# Side-chain replacements in a minibinder against ATP synthase subunit delta

The target is the delta subunit of ATP synthase from Candidatus Magasanikbacteria, or possibly one domain of it. The site is a largely helical surface that mixes nonpolar and charged side chains, with strands along one side.

Target sequence: MKKNSNKQYARALHKVTTDLTGKNLEQVLENFVLLLSRDRKLKQANNIIKEFVDYADKLAGIVKIEITIAEKISGELLEKIKKHFGDKVSAETKIDPSILGGIKIFMGDKILDASLKTQLLKFKKGLCQ

The binder has 66 residues and meets the target with two helices.

Starting sequence: MSRIEIIENIIEAYEILKGILEREARRFREAGDYGDAEGLEEAIQTLRVLIRAEKAFIRYLRRQEQ

This is the structural model for those sequences.
């Protein structure tokens, strides 16, 4: 039995997704699944996909963030926010008036919460001394 | 190749792979092989989340181009 790690399969998956499109990609992905089946790696498919995402993100240097804002901000301000997180940043923005203003940024399991709602909650807590 | 085209290719690959895994998971469930089916179903759910995230990212990028 060939001893391929999940990282080896993930790198193979990355190569096919960057090099091929359309019908050729579909055919190679069928063969990739057959390879995983032959090697008894189908139970590991989720872990292989997670390794692929980690590998692709490392190669691209991509930082993915979600920005929640009370109202629309300018493109210039949005770019300044993105620059604080890195040189290559993937951002999704959502407008949520319930935060009363300010910005809430989610990056993986990290949260920067400068929303007005959070600042008011902190102020209210301080008044109860 | 543009950033949007690169991401569209990734989405295509995820959708194709997800379809293949869905077919295989059905085969395993029909054969009573629930352990293998569960492994594939986890991968299917991960792909579903990834596709949604990448489509949202394309919508963000397209809005920036307008």
């Amino acid at each position: 039995m060939k001893k391929n790690s999940n990282k080896q399969y993930a790198r193979a998956l990355h190569k096919v997704t960057t090099d091929l499109t359309g019908k050729n990609l579909e055919q190679v992905l069928e063969n990739f699944v057959l390879l995983l089946s032959r090697d008894r790696k189908l139970k590991q498919a989720n872990n292989i996909i997670k390794e692929f995402v980690d590998y692709a993100d490392k190669l691209a240097g991509i930082v993915k963030i979600e920005i929640t804002i009370a109202e629309k901000i300018s493109g210039e301000l949005l770019e300044k926010i993105k620059k604080h997180f890195g040189d290559k940043v993937s951002a999704e923005t959502k407008i949520d008036p319930s935060i009363l203003g300010g910005i809430k940024i989610f990056m993986g399991d990290k949260i920067l919460d400068a929303s007005l709602k959070t600042q008011l909650l902190k102020f209210k807590k301080g008044l109860c001394q | 190749m543009s950033r949007i085209e690169i991401i569209e290719n990734i989405i295509e690959a995820y959708e194709i792979l997800k379809g293949i895994l869905e077919r295989e998971a059905r085969r395993f469930r029909e054969a009573g092989d629930y352990g293998d089916a569960e492994g594939l179903e986890e991968a299917i759910q991960t792909l579903r989340v990834l596709i949604r995230a990448e489509k949202a990212f394309i919508r963000y990028l397209r809005r920036q181009e307008q």

All structures and binding outcomes here come from computation, not experiment. Each step applies one or more replacements to the parent, the best binder so far.

## Step 1: Ile58Val + Gln64Arg

Carrying Ile58Val + Gln64Arg, the binder is predicted to bind much like the parent, which is retained. Both positions lie late in helix 2, and neither holds a lasting target contact before or after replacement.

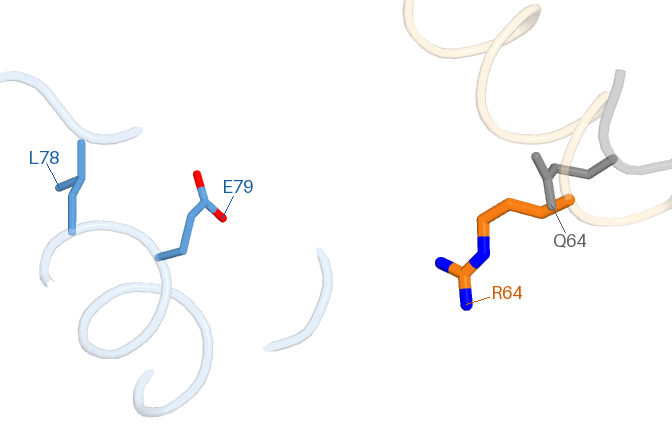
Gln64Arg and target Leu78 and Glu79, with the old side chain gray, the new one orange and target residues blue. The close-ups each come from a single predicted structure, whose polar contacts are dashed; the discussion ignores those that don't recur across predictions.

## Step 2: Ile16Leu + Ala53Arg

Upon Ile16Leu + Ala53Arg, the complex is predicted to form far more readily, and this variant becomes the parent. In helix 1, Leu16 still rests against target Leu25 and Glu26 but leaves Leu29. In helix 2, Arg53 forms a salt bridge to target Asp57, where alanine had no stable contact, although it also approaches the positive target Lys64. The new charge pair may contribute, but neither replacement is tested alone.

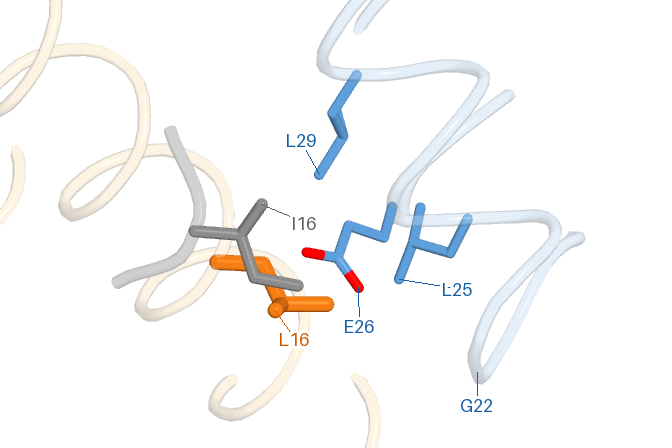
Ile16Leu with target Gly22, Leu25, Glu26 and Leu29.

## Step 3: Ala43Glu

The model suggests that Ala43Glu leaves affinity far lower than before, so the parent stands. Ala43, in helix 2, fits against target Ala45 and Asn46, whereas the variant cannot be placed reliably. A spot that suits a methyl group probably lacks room for a longer, charged side chain.

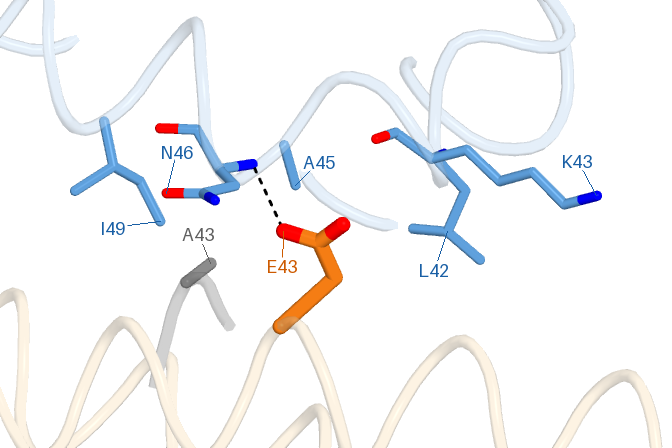
Ala43Glu with target Leu42, Lys43, Ala45, Asn46 and Ile49.

## Step 4: Ile20Asn

Next to the parent, the Ile20Asn variant is predicted to bind worse and is dropped. Ile20, in helix 1, lies against target Leu29, Glu30 and Val33; asparagine keeps only Leu29. Binder Glu24 now touches target Val33, but apparently does not make up for the lost nonpolar surface.

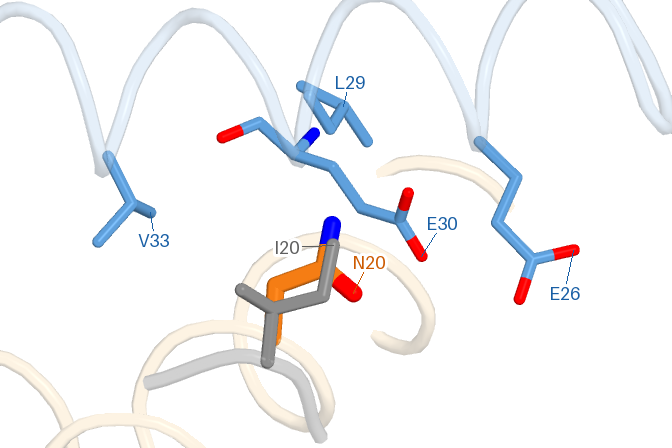
Ile20Asn with target Glu26, Leu29, Glu30 and Val33.

## Step 5: Ala43Met + Thr46Arg

With Ala43Met + Thr46Arg, the binder is expected to bind far worse, and the parent is kept. The parent's Ala43 meets target Ala45 and Asn46, and its Thr46 hydrogen-bonds to the same asparagine. The variant has no dependable bound arrangement. Crowding by either larger side chain is plausible.

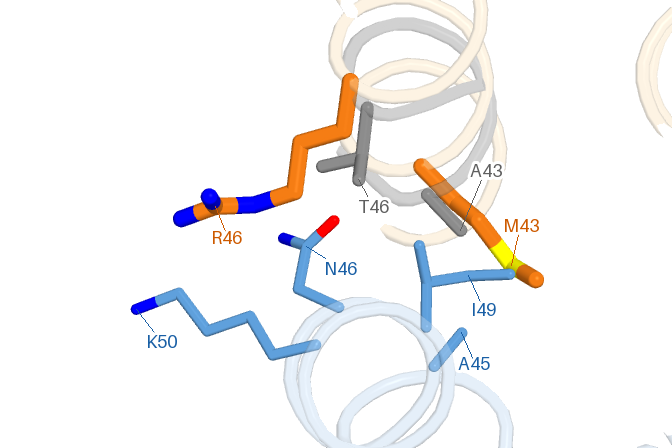
Ala43Met + Thr46Arg with target Ala45, Asn46, Ile49 and Lys50.

## Step 6: Gly39Ile

After Gly39Ile, the modelled complex forms less readily, so glycine stays. Gly39, in helix 2, only grazes target Leu42 and Lys43. Isoleucine leans on that lysine, while binder Asp36 loses target Leu42. The added bulk may disturb the neighboring fit, so an extra contact need not be a gain.

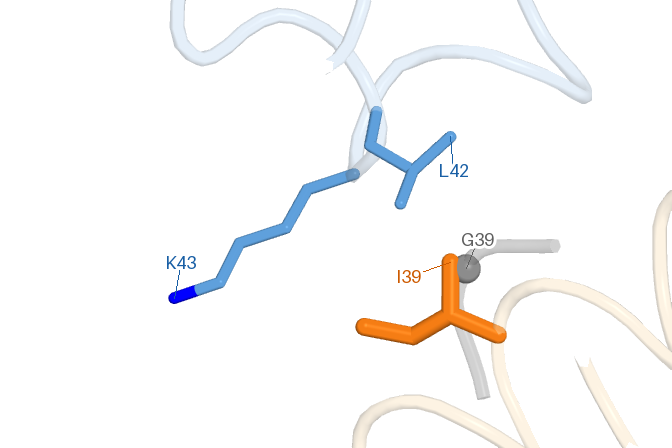
Gly39Ile with target Leu42 and Lys43.

## Step 7: Ile20Met

The model suggests that Ile20Met lowers affinity, and it is not carried forward. Methionine keeps isoleucine's contacts with target Leu29, Glu30 and Val33 and adds Glu26, so these contacts do not explain the decline. Together with Ile20Asn, this may reflect a preference for a compact, branched nonpolar side chain.

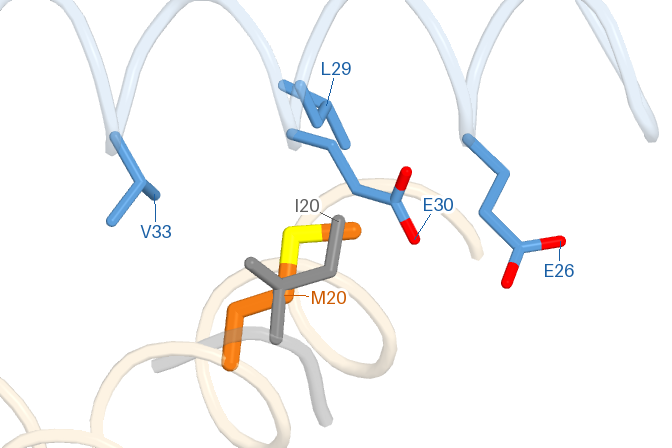
Ile20Met with target Glu26, Leu29, Glu30 and Val33.

## Step 8: Leu17Phe

Compared with the parent, the Leu17Phe variant is predicted to bind about equally well, and leucine stays. Leu17, in helix 1, lightly brushes target Leu13, Leu29, Val33 and Ile49. The aromatic ring sits firmly against target Leu13, Leu29, Phe32 and Ile49, but binder Ile20 and Leu21 both lose target Val33. These gains and losses may cancel.

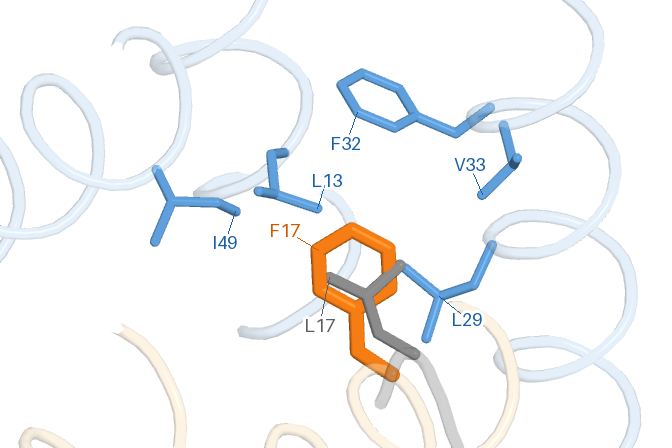
Leu17Phe with target Leu13, Leu29, Phe32, Val33 and Ile49.

## Step 9: Leu17Ile + Thr46Asn

Carrying Leu17Ile + Thr46Asn, the binder is computed to bind far worse, and both are discarded. The replacements alter the branching at binder position 17 and remove the threonine hydroxyl at a position that hydrogen-bonds to target Asn46. Both look conservative, yet no trustworthy complex emerges to show which is responsible.

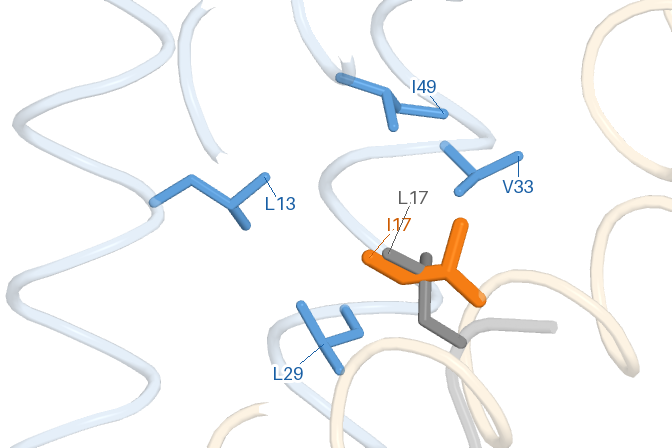
Leu17Ile with target Leu13, Leu29, Val33 and Ile49.

## Step 10: Tyr14Lys + Asp36Leu

Upon Tyr14Lys + Asp36Leu, the complex is expected to form less readily, leaving the parent in place. In helix 1, Lys14 still touches target Phe52, but without tyrosine's aromatic ring. In helix 2, position 36 shifts from target Leu42 to Lys43 and loses its negative charge beside that lysine. Either change could be costly.

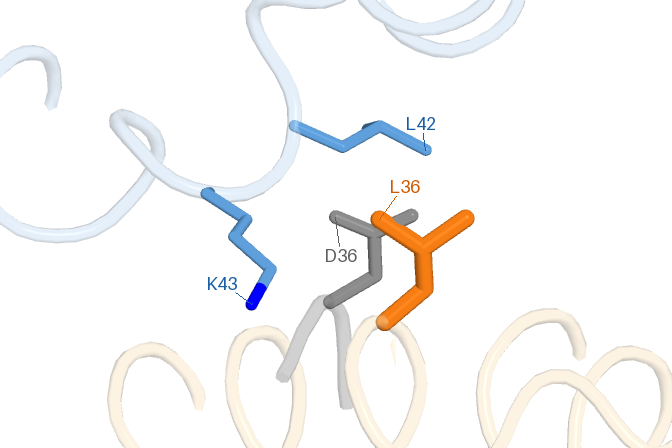
Asp36Leu with target Leu42 and Lys43.

## Step 11: Leu17Met

The model indicates that Leu17Met leaves affinity lower, so it is set aside. Where leucine made only glancing contacts, methionine settles against target Leu13, Leu29, Phe32 and Val33. Elsewhere, binder Glu12 gains target Leu25 and binder Asp36 loses target Leu42. The contacts offer no clear cause, though flexible methionine may cost more to immobilize than leucine or phenylalanine.

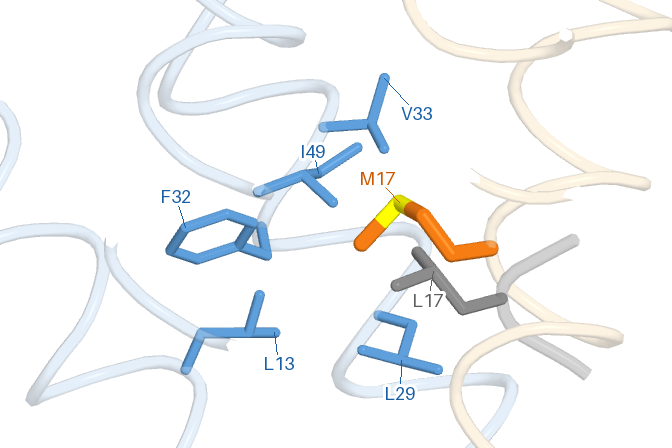
Leu17Met with target Leu13, Leu29, Phe32, Val33 and Ile49.

## Step 12: Glu42Ser + Ala43Lys

Next to the parent, the Glu42Ser + Ala43Lys variant is predicted to bind far worse and is rejected. Both original side chains touch target Asn46, and the variant's placement is unresolved. The result again fits a shortage of space at binder position 43, although shortening Glu42 may also matter.

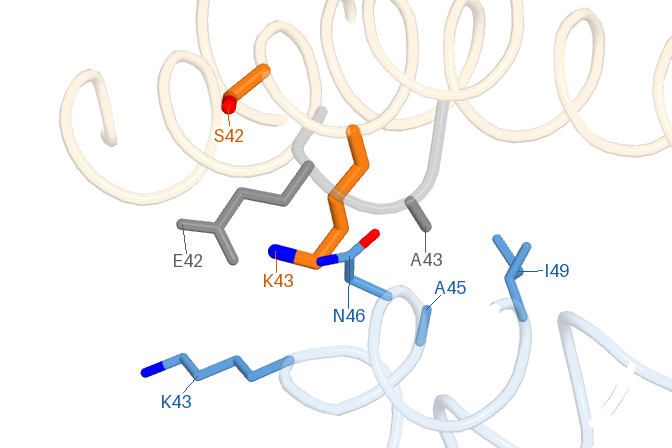
Glu42Ser + Ala43Lys with target Lys43, Ala45, Asn46 and Ile49.

## Step 13: Leu21Val

With Leu21Val, the binder is expected to bind about as well as the parent, which remains unchanged. The shorter helix 1 side chain nearly loses leucine's contact with target Val33. Binder Glu24 takes up contact with that valine, perhaps compensating.

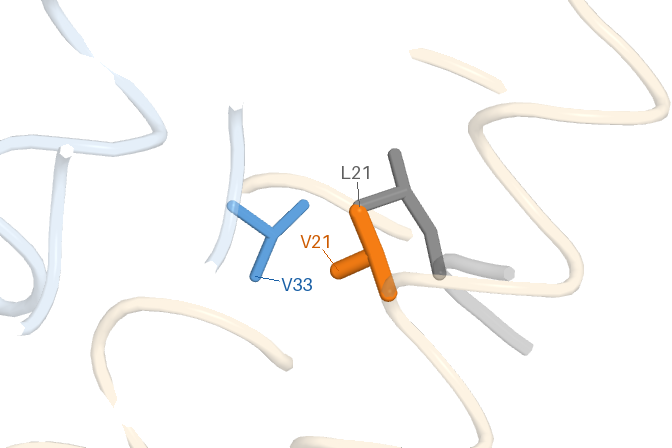
Leu21Val with target Val33.

## Step 14: Leu21Arg + Phe28Glu

After Leu21Arg + Phe28Glu, the modelled complex forms far less readily, and neither is kept. In the parent, these helix 1 residues cover target Val33 and Leu42, respectively. The variant finds no convincing position on the target, probably because charged groups are poor partners for those nonpolar side chains. The separate effects are unknown.

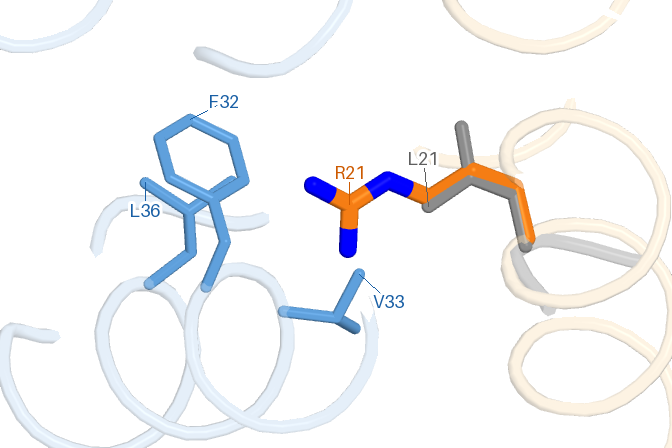
Leu21Arg with target Phe32, Val33 and Leu36, the variant overlaid on the parent's pose.

## Step 15: Leu50Ile

The model suggests that Leu50Ile leaves affinity higher than before, and the variant becomes the parent. Both side chains contact target Val53 from helix 2, so no new partner explains the gain. Branching nearer the backbone may simply fit this surface better.

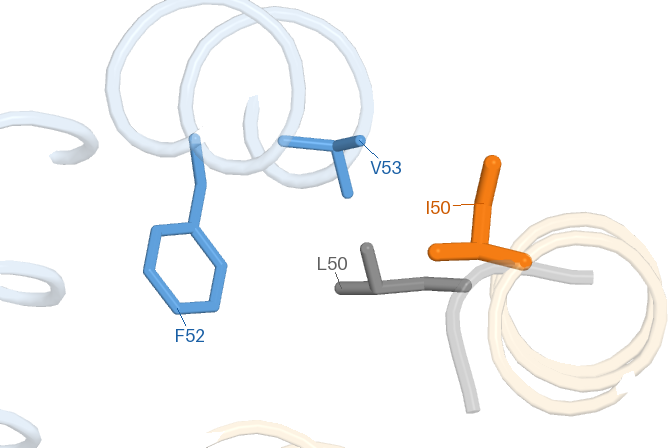
Leu50Ile with target Phe52 and Val53.

## Step 16: Arg3Leu

Compared with the parent, the Arg3Leu variant is predicted to bind better and is carried forward. Near the start of helix 1, Arg3 only skims target Asp87 and Lys88, whereas leucine nestles against target Ile62 and Lys88. Binder Ile7 also gains target Ile62. Binder Arg53 loses its salt bridge to target Asp57 and meets target Lys64, while binder Phe57 leaves target Lys88. Covering a nonpolar residue and removing a positive charge near a lysine could both help.

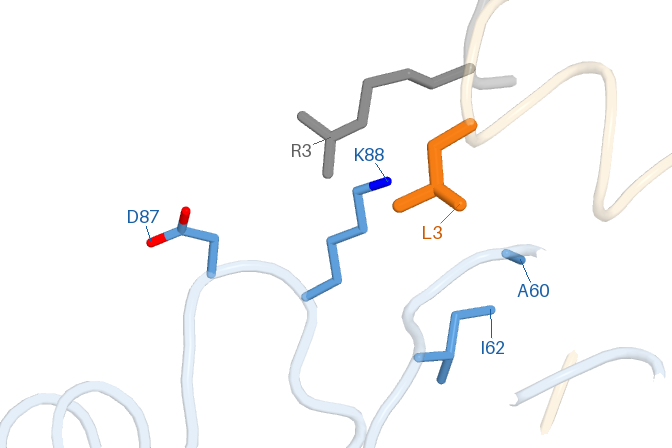
Arg3Leu with target Ala60, Ile62, Asp87 and Lys88.

## Step 17: Glu12Ser + Phe57Ser

Carrying Glu12Ser + Phe57Ser, the binder is computed to bind far worse, so the parent stands. In helix 1, Glu12 touches target Thr21 and hydrogen-bonds to the backbone of target Gly22; serine does neither. In helix 2, Phe57 covers target Ile62, Val89 and Ser90, while serine scarcely reaches Ser90. Serine seems too short at both sites, though their shares of the loss cannot be separated.

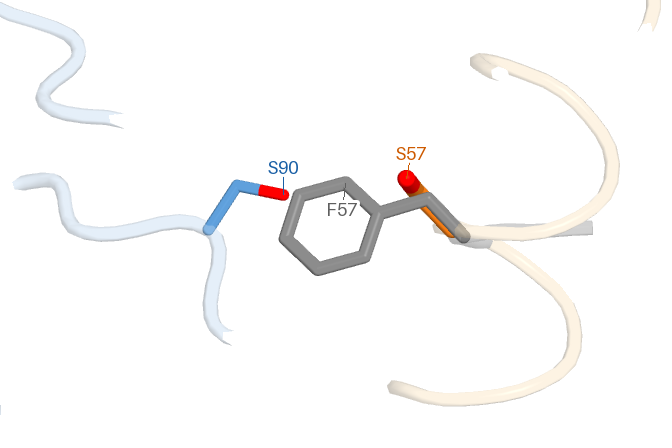
Phe57Ser with target Ser90, the parent overlaid on the variant's pose.

## Step 18: Leu16Asp + Phe28Trp

Upon Leu16Asp + Phe28Trp, the complex is predicted to form far less readily, and the pair is dropped. Binder Leu16 rests on target Leu25 and Glu26, but aspartate only brushes target Leu25 and Leu29, and binder Glu12 loses target Thr21 and Gly22. Binder Trp28 keeps phenylalanine's contact with target Leu42. A charge beside leucines is the likelier cause, although tryptophan is not cleared.

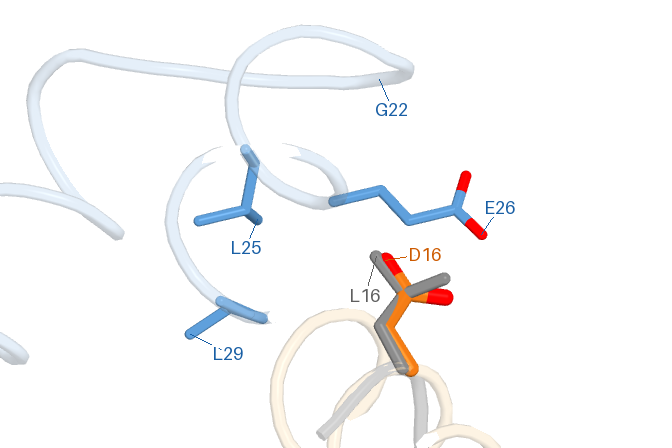
Leu16Asp with target Gly22, Leu25, Glu26 and Leu29.

## The final design

The best design carries Arg3Leu + Ile16Leu + Leu50Ile + Ala53Arg. It is predicted to bind far better than the start, and its interface is modelled with confidence.

Final sequence: MSLIEIIENIIEAYELLKGILEREARRFREAGDYGDAEGLEEAIQTLRVIIRREKAFIRYLRRQEQ

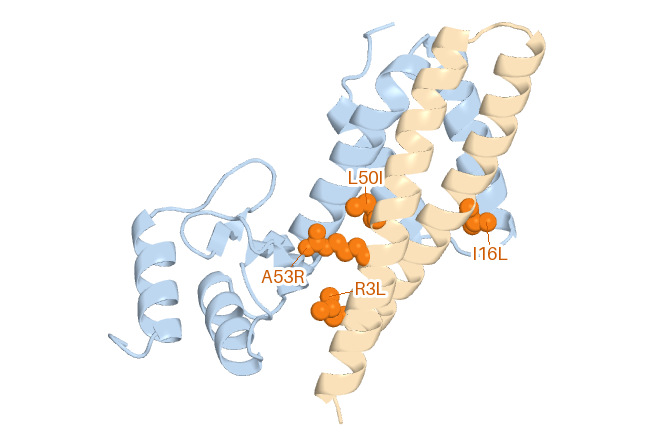
The final complex, with the target pale blue, the binder pale orange and side chains that differ from the start as orange spheres.

## What the target wants from a binder

The predictions favor a nonpolar face on helix 1: Leu3 against target Ile62, Leu16 against target Leu25, and Ile20 against target Leu29 and Val33. Binder Tyr14 and Phe28 cover target Phe52 and Leu42, though neither is varied alone. Position 17 accepts leucine or phenylalanine, and position 21 leucine or valine.

On helix 2, they favor small residues at 39 and especially 43, and isoleucine at 50 against target Val53. Binder Phe57 extends the nonpolar contact to target Ile62 and Val89. Among polar contacts, supported only by paired replacements, binder Glu12 and Thr46 hydrogen-bond to target Gly22 and Asn46, and binder Arg53 forms salt bridges with target Glu66 and Glu92 in the final complex.

The predictions argue against bulk facing target Leu42 to Asn46, methionine at binder positions 17 or 20, and polar or charged side chains opposite the target's nonpolar patches.